# Reading a Minibinder Interface, Swap by Swap

The target is an anti-sigma factor antagonist from Micromonosporaceae, possibly a single domain: MTLTVSTDRRDGGILYLIVTGEVDLATADVLQQGIAAGLEADDVPGIVVDLTEVTFLDSSGIRVLLKGRRSAEERAKSYLVDAPRGVARRILDLSGVREHLAYQGTEGR

The starting binder has 81 residues: SSSSSSGSSSSEEIALAALVDELREIFIARLYYGDDEDEDEQEKDNAFLSFLEELQEYLQNGEDISKLLRQAKKLLKAFAQ

Modelled complex:
């Protein structure tokens, strides 16, 4: 019942948030705080939330992801949730949420 | 979008697809625009996720569509409260 969020600055200043563990009501605040800190950083033009190592995701976690996209949009920063397989991919696909989690920041043409 | 056309889909399958699309939109709006949820509201949202998992498994195996329709209608009513 732990969640860790580690950060890795990649090319272009994009901040990767590598999420490991279970995202539920008890841990959602840890994810929310990691996303908020990334978006508040001055030299970060966007973030990627990497869910590859997530083993459980419920509505509390999905809510944090959707609010994160909203927050990124308000700051004109790019936002992407990377769920290539596993439980997170399955839930995001079934719920239709995955298509609502991306924001390009410079999209508009 | 409600794309459910296939060569001989029953009227129940069409109705179920439309309800599921509506429930997805409501679910996303609840989580995107809503404030913090209490445990009762979280239970409704998680019940919808459980229903989607059941729906996926049943559609692969020729399941009882009437049961799934009843579950979808029950969830729609629950979200309205």

The target site combines hydrophobic residues (Leu25, Phe56, Ile62, Leu66, Ile91, Leu94, Val97) with polar ones (Ser59, Ser60, Ser95, His100) and arginines 63, 70 and 90. The binder meets it with its first two helices and their connecting loop. All structures and outcomes here are computed, and none is experimentally confirmed.

Each trial alters the current lead, initially the starting binder, and is compared with it. Residues belong to the binder unless marked as the target's.

## Trial 1

What does Glu39→Met + Glu57→Leu do in helix 2?

Prediction: The modelled interface is essentially unchanged. Neither glutamate has a steady target contact. Met39 reaches target Leu25 without evident benefit, and Leu57 finds no partner. The starting binder stays.

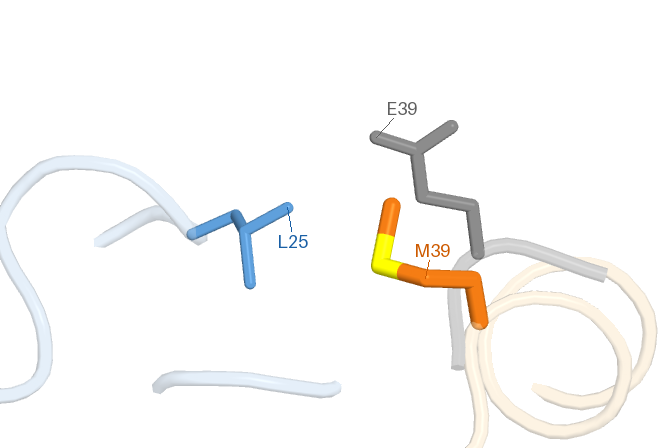
Glu39→Met near target Leu25, with the old side chain gray, the new one orange and target residues blue. Each close-up shows one of several predicted models, with close polar atoms joined by dashes; only those that persist from model to model count as bonds in the text.

## Trial 2

How does Arg24→Lys + Tyr32→Glu + Asn46→Arg fare?

Prediction: The modelled interface deteriorates sharply, leaving no reliable pose. Originally, Arg24 hydrogen-bonds to the backbone of target Leu94, Tyr32 lies against target Leu66 and Arg70, and Asn46 hydrogen-bonds to target Ser59. No one swap can be blamed.

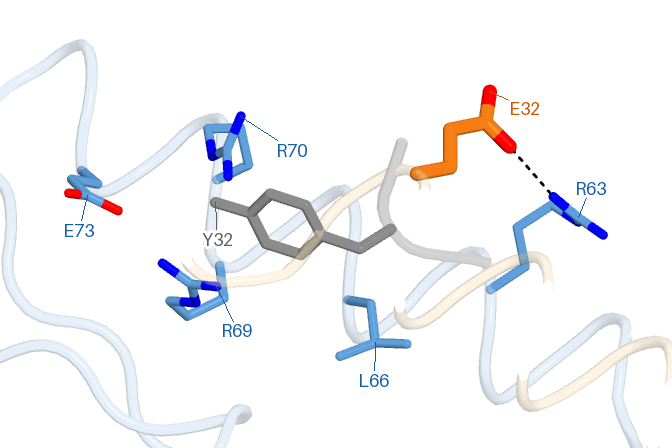
Tyr32→Glu with target Arg63, Leu66, Arg69 and Arg70.

## Trial 3

Does Tyr32→Met + Leu49→Tyr help or hurt?

Prediction: It is expected to hurt considerably. Met32 retains contact with target Leu66 but no longer lies against target Arg70. Tyr49 keeps leucine's neighbours and hydrogen-bonds to the backbone of target Leu57, while Glu53 loses target Ile91. The larger ring may displace nearby contacts.

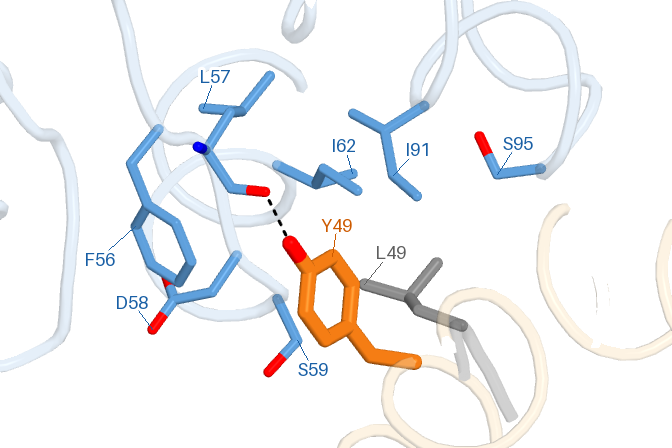
Leu49→Tyr among target Leu57, Asp58, Ser59, Ile62 and Ile91.

## Trial 4

What follows from Gln42→Arg + Asn46→Phe in helix 2?

Prediction: The modelled interface improves, making this the current lead. Arg42 rests against target Leu25, which glutamine only grazes. Phe46 trades hydrogen bonds to target Ser59 for contact with target Phe56. Covering these hydrophobic loop residues plausibly helps, though neither swap is tested alone. Tyr32 also shifts from target Leu66 and Arg70 to hydrogen-bond with target His100.

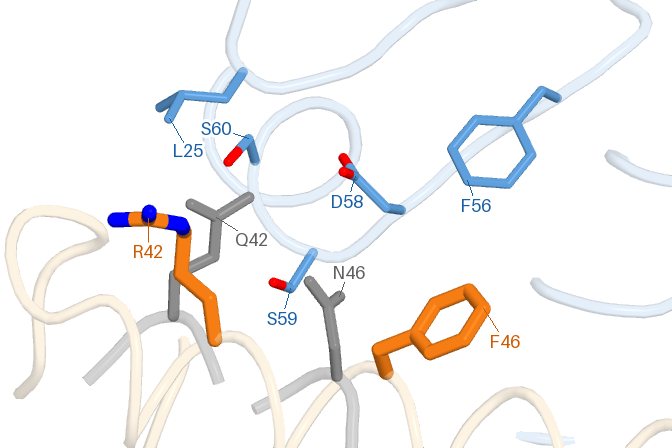
Gln42→Arg + Asn46→Phe near target Leu25, Phe56 and Ser59.

## Trial 5

What about Phe27→Met in helix 1 with Asp36→Glu in the loop?

Prediction: A large deterioration follows, and the model cannot place the binder with certainty. In the lead, Phe27 nestles among target Ser59, Ile62, Ser95 and Val97, and Asp36 hydrogen-bonds to target Ser60. Losing the ring or lengthening the acid could be responsible.

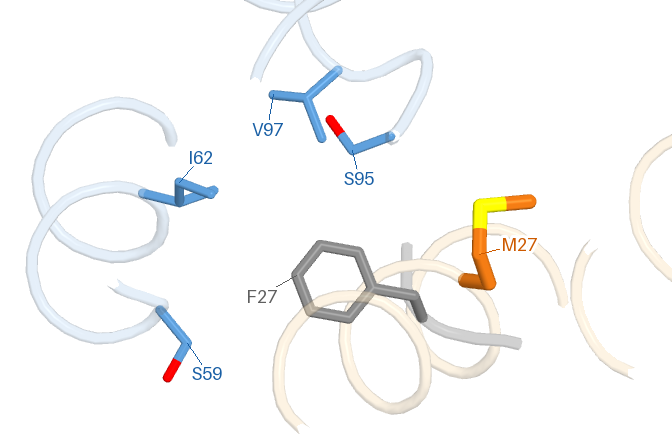
Phe27→Met among target Ser59, Ile62, Ser95 and Val97.

## Trial 6

How does helix 2 respond to Leu49→Phe + Leu52→Phe?

Prediction: The modelled interface deteriorates. Phe49 adds target Leu57, Ser59 and Ile62 to its neighbours, and Phe52 stays against target Leu94 and Ser95. However, Phe27 and Leu31 lose target Ser59, suggesting that the added bulk shifts helix 1.

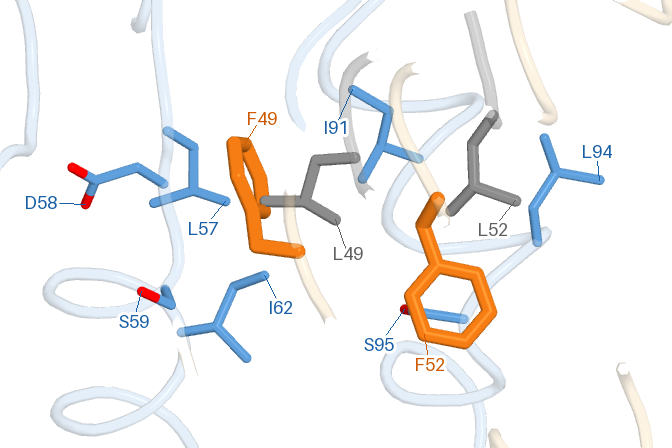
Leu49→Phe + Leu52→Phe with target Ile62, Ile91, Leu94 and Ser95.

## Trial 7

What is expected from Arg24→Pro + Tyr32→Arg in helix 1?

Prediction: These swaps should hurt badly. Arg32 preserves the hydrogen bond to target His100, but Pro24 loses the one to target Leu94 and may distort the helix. Phe46 also leaves target Phe56.

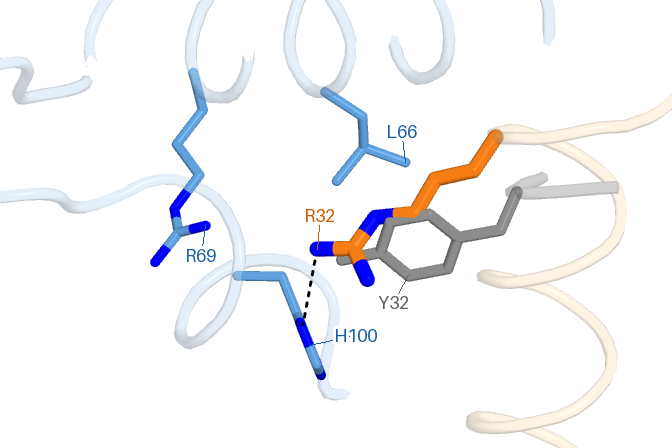
Tyr32→Arg near target Leu66, Arg69 and His100.

## Trial 8

How does Glu37→Ile + Lys44→Asp + Gln56→Ala compare?

Prediction: The modelled interface deteriorates greatly. Gln56 touches target Arg90 and Leu94, whereas alanine only brushes the latter. Positions 37 and 44 have no steady partners before or after, yet Tyr32 and Asp36 lose their hydrogen bonds to the target, hinting at an indirect effect.

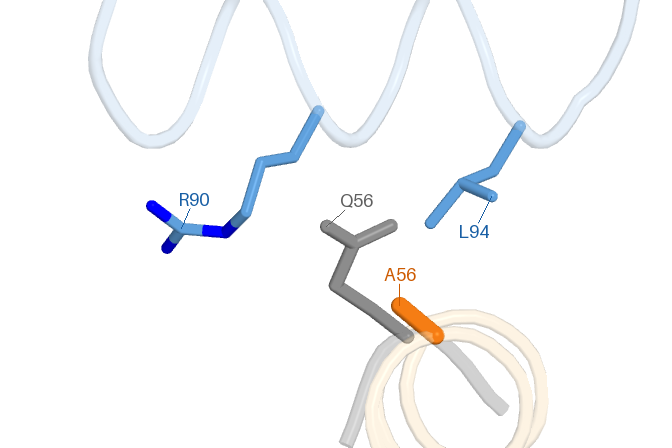
Gln56→Ala near target Arg90 and Leu94.

## Trial 9

What happens with Gln56→Ala + Glu57→Val + Ser66→Lys?

Prediction: The combination is expected to help and becomes the current lead. Ala56 only skims target Arg90 and Leu94, while position 57 and helix 3's position 66 form no steady contacts, so the contacts leave the gain unexplained. Since trial 8 shares Gln56→Ala, its accompanying swaps probably caused that loss.

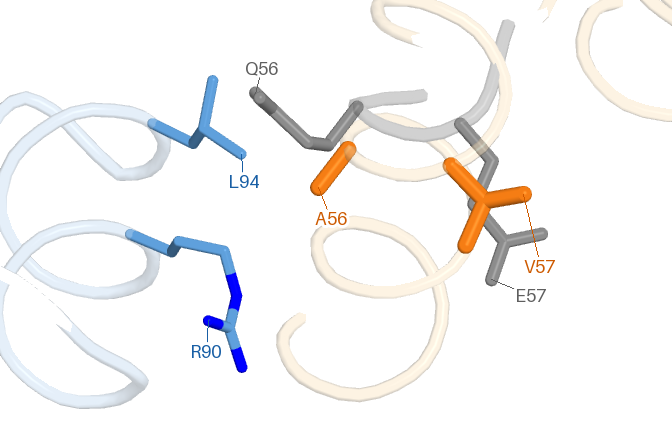
Gln56→Ala + Glu57→Val, with target Arg90 and Leu94.

## Trial 10

Does Ala17→Arg + Gly34→Glu + Asp36→Glu change the picture?

Prediction: The modelled interface deteriorates steeply. Arg17 has no partner, and Glu34 merely grazes target Arg63 and Lys67. Glu36 loses aspartate's hydrogen bond to target Ser60. The loop may need a short acid, a flexible glycine, or both.

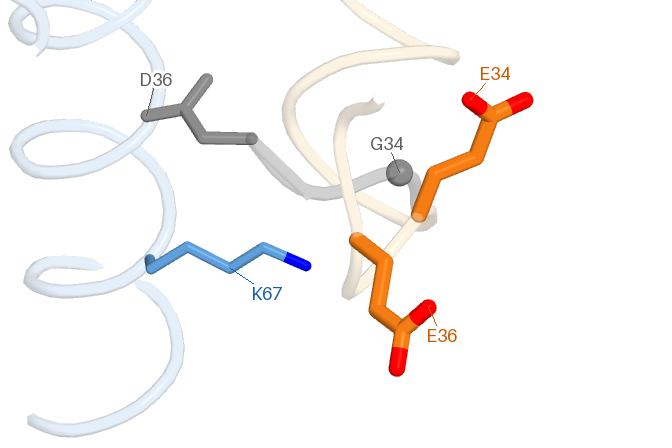
Gly34→Glu + Asp36→Glu with target Lys67, the old binder overlaid on the new pose.

## Trial 11

What comes of Phe27→Met + Phe46→Asn?

Prediction: The pair is expected to hurt. Met27 holds none of the ring's target contacts. Asn46 regains its hydrogen bonds to target Ser59 but gives up target Phe56. Those bonds apparently cannot compensate for the lost aromatic packing.

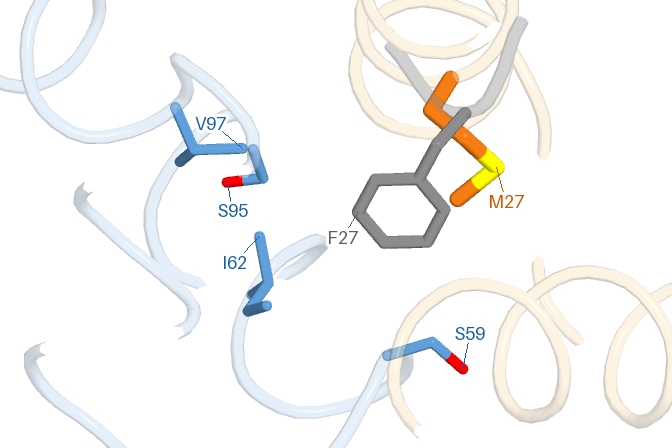
Phe27→Met with target Ser59, Ile62, Ser95 and Val97.

## Trial 12

How does Asp36→Asn + Leu55→Glu turn out?

Prediction: The modelled interface deteriorates substantially. Asn36 still hydrogen-bonds to target Ser60, but lacks a negative charge near target Arg63. Glu55 loses leucine's slight contact with target Leu94 and might disturb the binder's own packing. Tyr32's bond to target His100 disappears too.

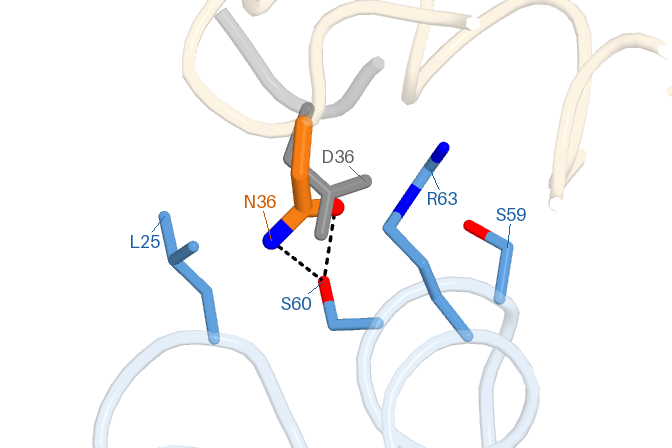
Asp36→Asn near target Leu25, Ser59, Ser60 and Arg63.

## Trial 13

What is the effect of Tyr32→Phe + Leu49→Ala?

Prediction: The swaps are expected to hurt severely, and no dependable pose emerges. Phenylalanine lacks the hydroxyl that can bond to target His100, while alanine probably leaves a gap beside target Asp58 and Ile91.

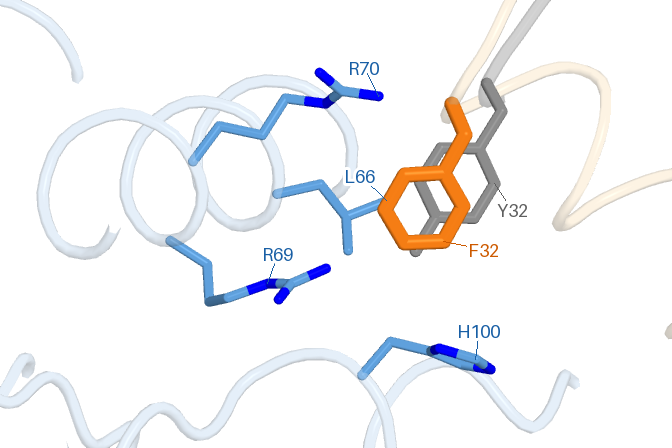
Tyr32→Phe near target Leu66, Arg69, Arg70 and His100.

## Trial 14

What about Tyr32→Asp + Gly34→Trp + Asp36→His?

Prediction: The modelled interface deteriorates heavily. Asp32 forms a salt bridge with target Arg70, and Trp34 a backbone hydrogen bond with target Arg63. These seem a poor exchange for the bonds Tyr32 and Asp36 make to target His100 and Ser60.

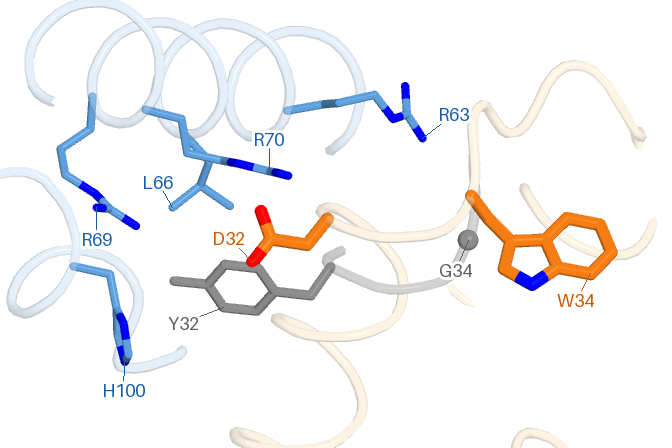
Tyr32→Asp + Gly34→Trp with target Arg63, Arg70 and His100.

## Trial 15

How does Leu31→Arg + Asp45→Glu fare?

Prediction: It should hurt a great deal, with the binding pose left uncertain. Leu31 sits against target Ile62, Arg63 and Leu66, a likely poor home for positive charge. Lengthening Asp45 could also upset its salt bridge with target Arg63.

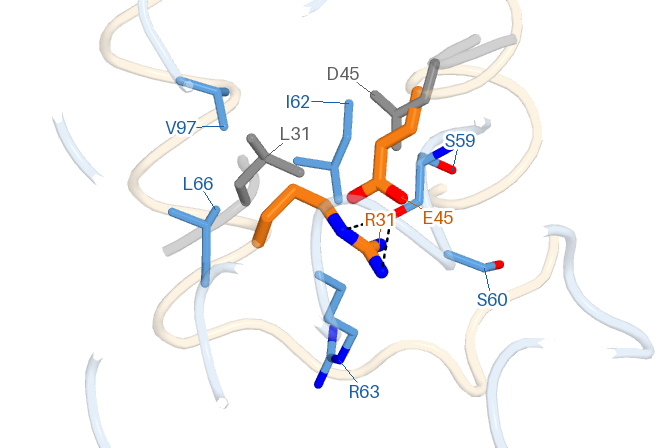
Leu31→Arg + Asp45→Glu near target Ser59, Ile62, Arg63 and Leu66.

## Trial 16

What does Arg30→Ile + Phe48→Arg do?

Prediction: The modelled interface deteriorates drastically and yields no trustworthy pose. Arg30 makes a backbone hydrogen bond with target Arg63, and Phe48 only skims target Ser95. Such modest side-chain contact suggests that the damage may lie in the binder's fold.

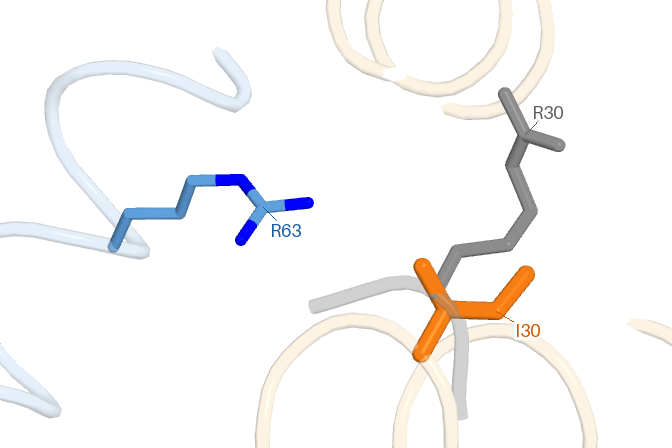
Arg30→Ile near target Arg63.

## Trial 17

What results from Arg30→Asn + Asp35→Lys?

Prediction: This pair is expected to hurt markedly. Asn30 loses the backbone bond to target Arg63, and Lys35 puts positive charge where aspartate grazes that arginine. Tyr32 and Asp36 lose their bonds to target His100 and Ser60, possibly through loop rearrangement.

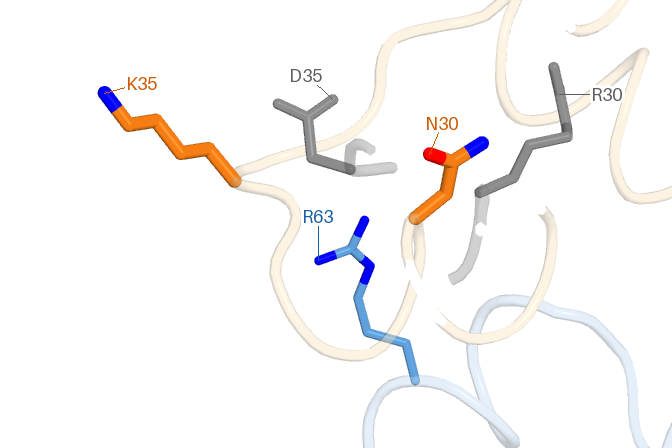
Arg30→Asn + Asp35→Lys with target Arg63.

## Trial 18

How does Arg24→Val + Phe48→Trp + Leu52→Met compare?

Prediction: The modelled interface deteriorates strongly, with no convincing placement. All three positions border target Leu94 or Ser95. Valine cannot replace arginine's side-chain hydrogen bond, though the other swaps may contribute.

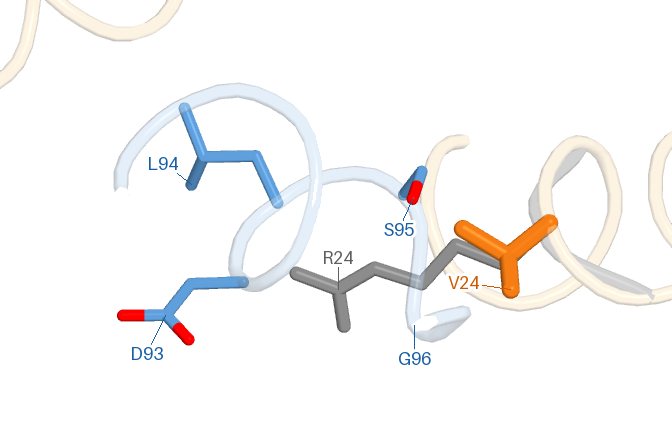
Arg24→Val near target Asp93, Leu94, Ser95 and Gly96, the variant overlaid on the earlier pose.

## What this target wants

The best design comes from trial 9, carrying Gln42→Arg + Asn46→Phe + Gln56→Ala + Glu57→Val + Ser66→Lys: SSSSSSGSSSSEEIALAALVDELREIFIARLYYGDDEDEDEREKDFAFLSFLEELAVYLQNGEDIKKLLRQAKKLLKAFAQ

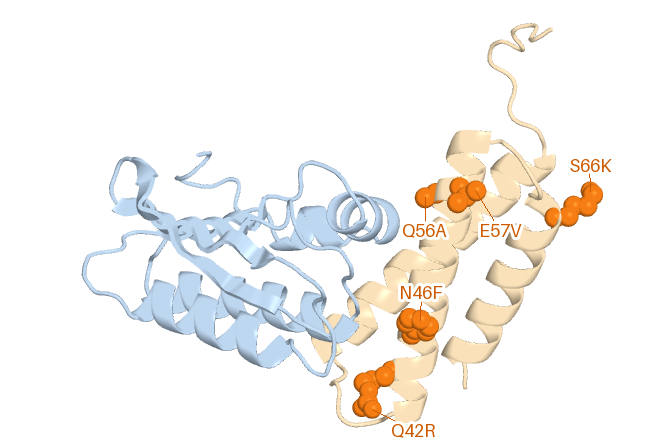
The final complex, with the target pale blue, the binder pale orange and changed side chains as orange spheres.

Its interface is confidently predicted and improves on the start. Because swaps always come in groups, individual preferences remain inferences.

The predictions favor a hydrophobic centre: Phe27 and Leu31 against target Ile62, Leu49 against target Ile91, and Leu52 against target Leu94. They also favor extending coverage with an aromatic ring at 46 beside target Phe56 and a long side chain at 42 beside target Leu25.

Around this centre, they favor keeping Arg24, Tyr32 and Asp36 for hydrogen bonds to the target's Leu94 backbone, His100 and Ser60, respectively. Acidic Asp45 and Glu53 pair with target Arg63 and Arg90.

The predictions argue against enlarging or shrinking Leu49, removing Phe27's ring, charging position 31, or replacing Arg30, Phe48 or the loop's glycine and aspartates. A new contact appears worthwhile only when the overall fit survives it.